Mutating a minibinder against ribosomal protein bS6

The surface this binder covers on small ribosomal subunit protein bS6 from Chlamydia pneumoniae is a sheet of strands, flanked by loops and a helix, where hydrophobic side chains lie among charged ones. The 91-residue starting design lays helix 1 across the sheet, while helices 2 and 4 meet the loops.

Target sequence: MGKKENQLYEGAYVFSVTLSEEARRKALDKVISGITNYGGEIHKIHDQGRKKLAYTIRGAREGYYYFIYFSVSPGAITELWKEYHLNEDLLRFMTLRADSVKEVLEFASLPE

Starting binder sequence: SETPFDHMLNVRAAAALVRQGQMDREARDGLKGVMDRIAAKYSSDPEVVALARQLKALLAAVDLSRPSSPAFIARAHEVGARLDEAIRKHQ

Predicted complex (target, then binder):
């Protein structure tokens, strides 16, 4: 498989708290499908629940946080961001390169 | 009050929004405030204070009207990663 350029990412996704549980699940599924449609692989999803935001995003002071560890071609990241920008259910998204899949997102001890 | 996990989220947001070209005035101003609160909370740790101030300066330098250069993006990522690691030592 020509995935030697696939890279591991940590994506943080913040959904509106006004979404019903069902709508939130569908919005999460849409993010996942976007990644897999670009040939990406989902390794782990962390549901971090409802958290306060450090700054207001489009009037919202809270959001539902998910972290997704996934691998995909770096070229797909820009296309995924275009899709995310058009997604009204996403308050914010943050994509960072990752060295490893974190099975637990707790600050316990170094190193991960 | 903000936990170390909350600080990790916001440090990562700063680096990510610079890289993504998606910083806006509200996020920049809010994240600069987060760096001030990190520096205050960990005031006894000069490494954390120095890195928080460096990231704040990078946020202040973001030109909201155009994409950041690759060098600027790399610097923001580097400082953010180092700050994240330095904060983790306080767990």

Every structure here is modelled, and every binding verdict is a prediction drawn from it, not a measurement. Each mutant is a variant of the binder, made from the running best and compared with it.

1. Does Ala27 to Asp tend to improve or spoil binding? Prediction: It tends to improve it. Ala27, in binder helix 2, rests against target Tyr55. Asp keeps that contact and adds a hydrogen bond, plausibly because a carboxylate suits the tyrosine hydroxyl. Binder Glu26 and Arg37 also gain hydrogen bonds to the backbone of target Arg58 and Ala54, respectively. This mutant becomes the running best.

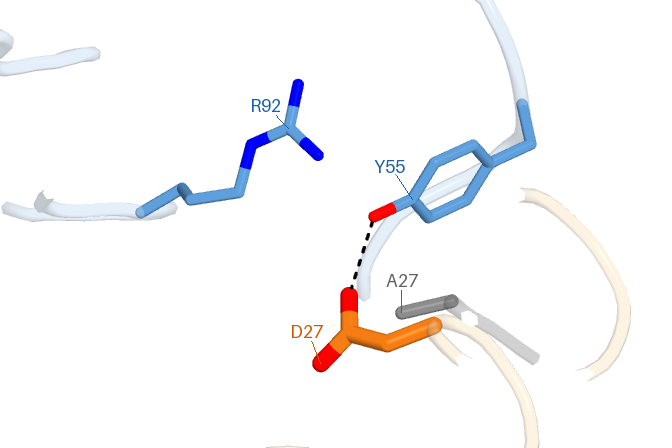
Ala27 to Asp, with the old side chain in gray, the new one in orange, and target Tyr55 and Arg92 in blue. Only one of the repeated predictions is pictured each time, with dashes for its possible hydrogen bonds; the text follows the consensus of the predictions, so the two can differ.

2. Does the Arg19 to Lys mutant bind more tightly than the running best? Prediction: No, binding is essentially unchanged. Arg19, in binder helix 1, donates a hydrogen bond to the backbone of target Thr95, whereas the shorter Lys finds no lasting partner. That bond may be dispensable, or offset by new packing elsewhere, such as binder Leu17 against target Arg92. Arg19 stays.

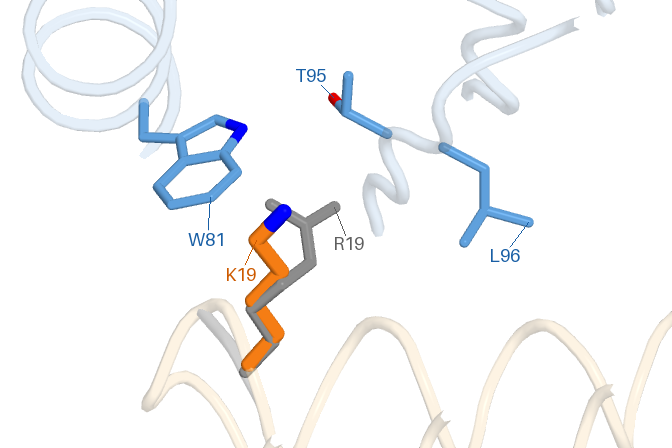
Arg19 to Lys, with target Trp81, Thr95 and Leu96.

3. What is the binding verdict on Asp27 to Lys? Prediction: Unfavorable, with far weaker binding. Asp27 hydrogen-bonds to target Tyr55, but with Lys the binder cannot be placed reliably, so its new contacts are unknown. A long, positive side chain probably suits this spot poorly, given that target Arg92 is nearby. Asp27 stays.

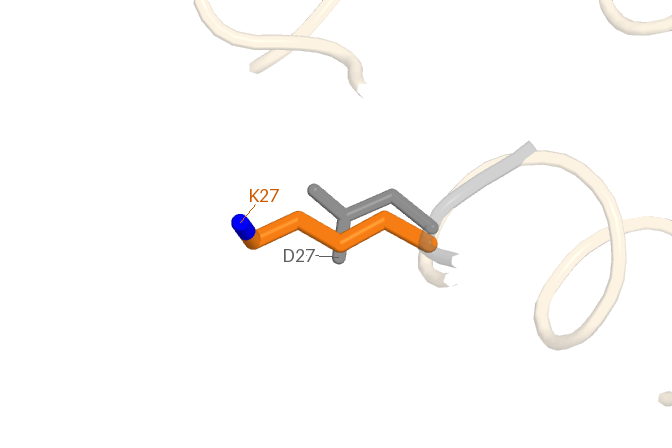
Asp27 to Lys, with the old binder laid onto the new pose and no target residue close enough to draw.

4. How does affinity change with Gly30 to Met? Prediction: It falls sharply. Gly30, in binder helix 2, only grazes target Tyr55, while Met presses against it. Although contacts appear elsewhere, binder Glu26 loses its hydrogen bond to the backbone of target Arg58, and binder Gln20 stops packing against target Phe93. The helix may need the clearance that glycine gives beside this loop. Gly30 stays.

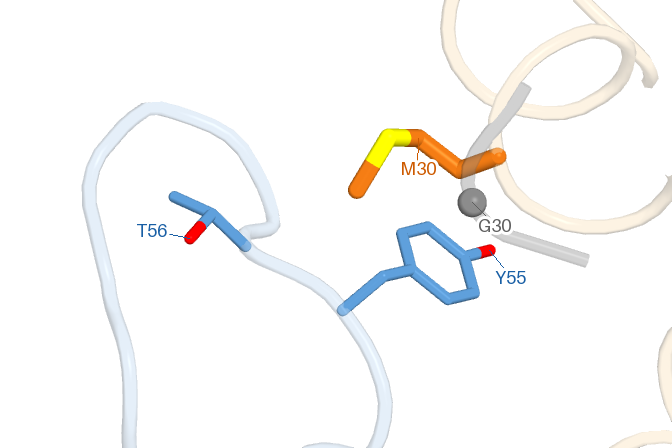
Gly30 to Met, with target Tyr55 and Thr56.

5. Could Asn10 to Ile weaken the interaction with the target? Prediction: Yes, it likely weakens it. Asn10, in binder helix 1, hydrogen-bonds to target Arg92. Ile cannot make that bond and leans on target Ala54 instead, while binder Phe5 trades target Phe107 for Leu105 and Glu106. A bulkier, nonpolar side chain may seat the helix less well. Asn10 stays.

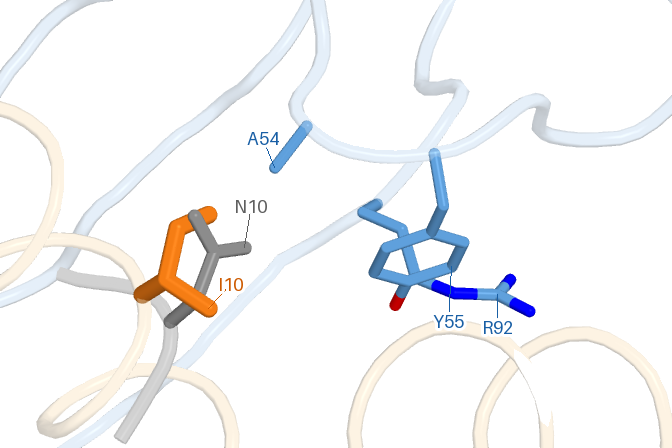
Asn10 to Ile, with target Ala54, Tyr55 and Arg92.

6. Do Leu9 to Val, Asn10 to Phe and Arg19 to Leu together make the binder stick better? Prediction: No, they make binding worse. All three lie in binder helix 1. Val9 keeps target Phe67 but exchanges Tyr65 for Phe107. Phe10 gives up the hydrogen bond to target Arg92 and meets Ala54 and Leu110, and Leu19 loses the bond to the backbone of target Thr95. The binder shifts, parting its Ala16 from target Met94 and its Gln20 from target Phe93. No single mutation can be blamed, and none is kept.

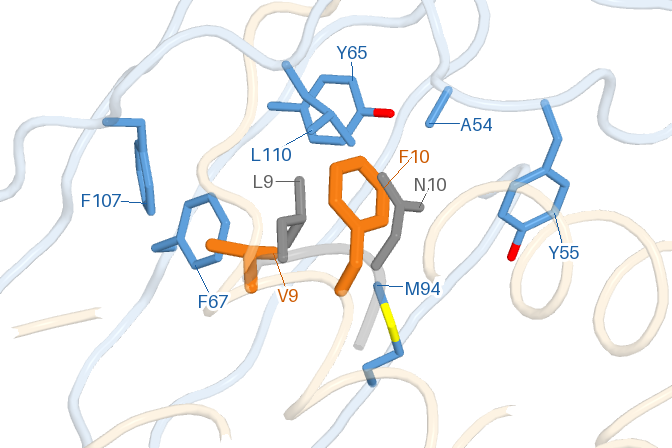
Leu9 to Val and Asn10 to Phe, with target residues including Ala54, Tyr65, Phe67, Phe107 and Leu110.

7. Does Gln22 to Ser tend to improve or spoil binding? Prediction: It tends to improve it. Gln22, in the loop after binder helix 1, hydrogen-bonds to target His85 and lies against both His85 and Phe93. The smaller Ser keeps only the Phe93 contact, so the contacts do not explain the gain. This mutant becomes the running best.

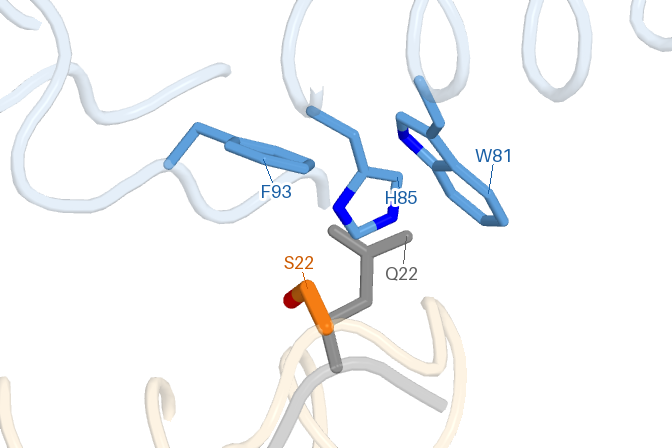
Gln22 to Ser, with target Trp81, His85 and Phe93.

8. Does the Asn10 to Gln mutant bind more tightly than the running best? Prediction: No, binding is probably weaker. Gln preserves the hydrogen bond to target Arg92, and its extra carbon brings it against target Ala54. Ile and Phe at this position also reach Ala54, so crowding there would fit all three mutants better than loss of the bond does. Asn10 stays.

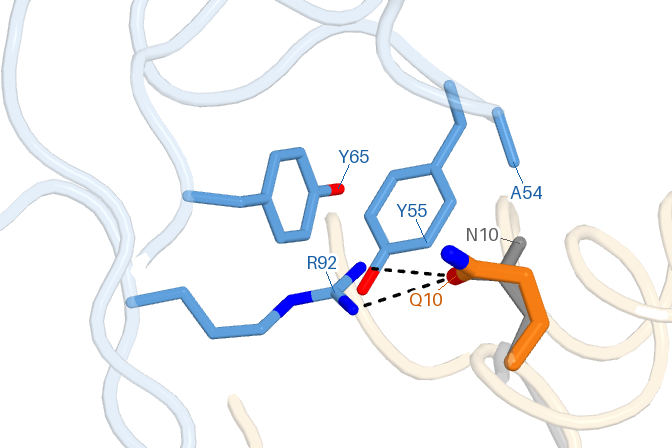
Asn10 to Gln, with target Ala54, Tyr55, Tyr65 and Arg92.

9. What is the binding verdict on Val34 to Tyr? Prediction: Unfavorable, with far weaker binding. Val34, in binder helix 2, lightly brushes target Ala54 and Tyr55. With Tyr, no trustworthy arrangement of the complex emerges. As at binder position 30, there may be too little room for a large side chain beside this target loop. Val34 stays.

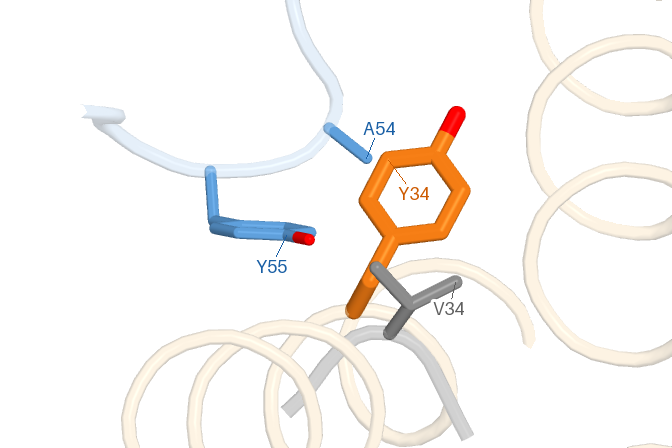
Val34 to Tyr, with target Ala54 and Tyr55.

10. How does affinity change with Met8 to Ile? Prediction: It probably falls. Neither side chain holds a consistent target contact from this position in binder helix 1. The binder shifts and its Leu17 gains target Met94, which does not account for a loss. Ile branches close to the backbone and may simply sit less comfortably in the helix. Met8 stays.

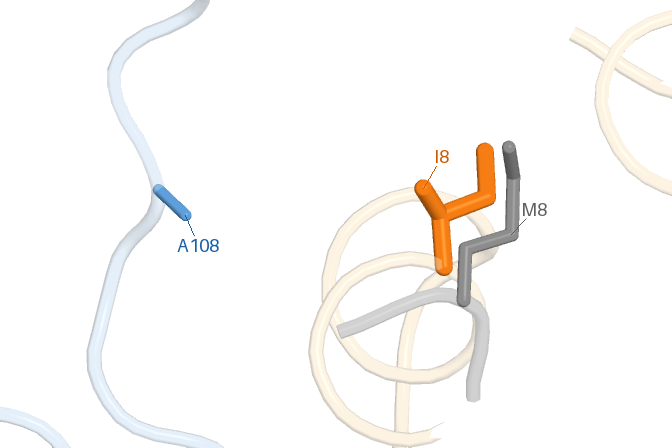
Met8 to Ile, with target Ala108.

11. Could Ser22 to Thr, Arg28 to Lys and Arg88 to Ala together weaken the interaction? Prediction: Unlikely; it should stay similar. In the binder loop, Thr22 touches target Phe93 just as Ser does. Binder positions 28, in helix 2, and 88, in helix 4, have no lasting target contact before or after. The binder shifts and its N-terminus picks up target Ala108 and Glu112, with no evident benefit. The running best is unchanged.

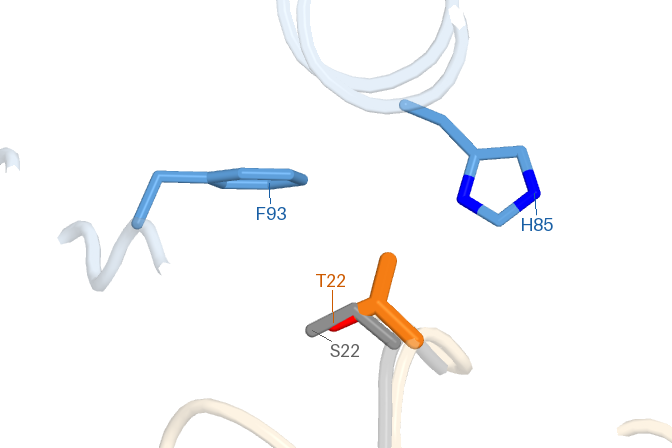
Ser22 to Thr, with target His85 and Phe93.

12. Does Ala15 to Tyr make the binder stick better? Prediction: Yes, it improves binding. Ala15, in binder helix 1, has no stable contact with the target, whereas Tyr reaches target Leu96. The ring probably helps by covering more of this hydrophobic part of the sheet. This mutant becomes the running best.

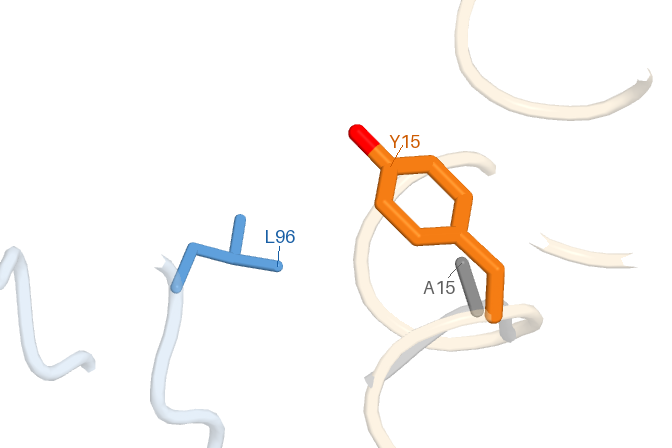
Ala15 to Tyr, with target Leu96.

13. Does Arg88 to Ala alone tend to improve or spoil binding? Prediction: It seems to do neither. Neither residue engages the target consistently from binder helix 4, which may be why the charge is expendable. Elsewhere, binder Ser1 gains hydrogen bonds to target Glu112, while binder Asn10 and Arg19 lose theirs to target Arg92 and Thr95. The running best is unchanged.

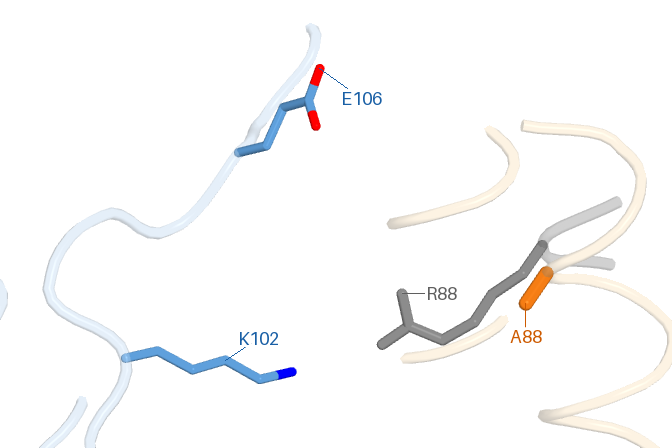
Arg88 to Ala, with target Lys102 and Glu106.

14. Does the mutant combining Ala13 to Met, Asp84 to Val and Arg88 to Ala bind more tightly than the running best? Prediction: Yes, it binds more tightly. In binder helix 1, Met13 meets target Arg92 and Met94 as Ala does, but offers more nonpolar surface. In helix 4, two previously unengaged positions now make contact: Val84 with target Ala108 and Ser109, and Ala88 with target Ala108. The binder shifts, its Phe5, Met8 and Leu9 gain packing on the target's C-terminal tail, and its Asn10 loses the bond to target Arg92. Since Arg88 to Ala alone is neutral, the gain likely needs at least one of the other two mutations, though their shares cannot be separated. All three are kept.

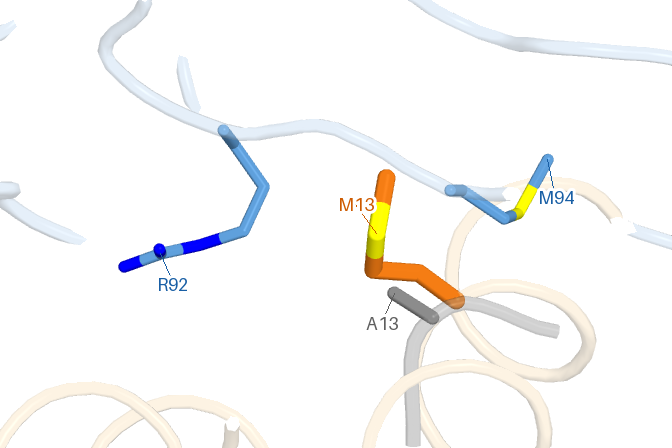
Ala13 to Met, with target Arg92 and Met94.

The overall best design carries Ala13 to Met, Ala15 to Tyr, Gln22 to Ser, Ala27 to Asp, Asp84 to Val and Arg88 to Ala. It is predicted to bind far better than the start, and its interface is modelled with confidence.

Final binder sequence: SETPFDHMLNVRMAYALVRQGSMDREDRDGLKGVMDRIAAKYSSDPEVVALARQLKALLAAVDLSRPSSPAFIARAHEVGARLVEAIAKHQ

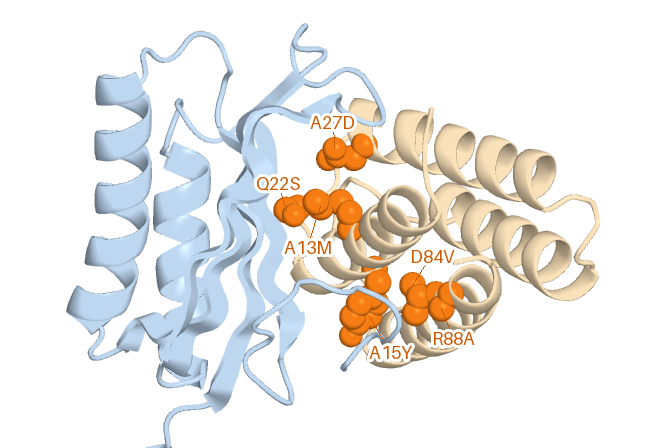
The whole final complex, with the target in pale blue, the binder in pale orange, and side chains that differ from the start as orange spheres.

For this target, the predictions favor a hydrophobic face on binder helix 1. Binder Phe5, Met8 and Leu9 gather around target Phe107, while binder Met13, Tyr15, Ala16 and Leu17 cover target Arg92, Met94 and Leu96. Polar anchors accompany them, though none was varied: binder Asp6 and Arg12 form salt bridges with target Lys51 and Glu10, and binder Gln20 bonds to the backbone of target Phe93 and Thr95.

Beyond helix 1, the predictions favor a small residue at binder position 22 and Asp at 27, which in the final model pairs with target Tyr55 and Arg92. Compact nonpolar residues at binder positions 84 and 88 appear to suit the target's tail, although that evidence comes from a combined mutant. They disfavor Lys at binder position 27, bulky side chains at 30 and 34, residues larger than Asn at 10, and probably Ile at 8.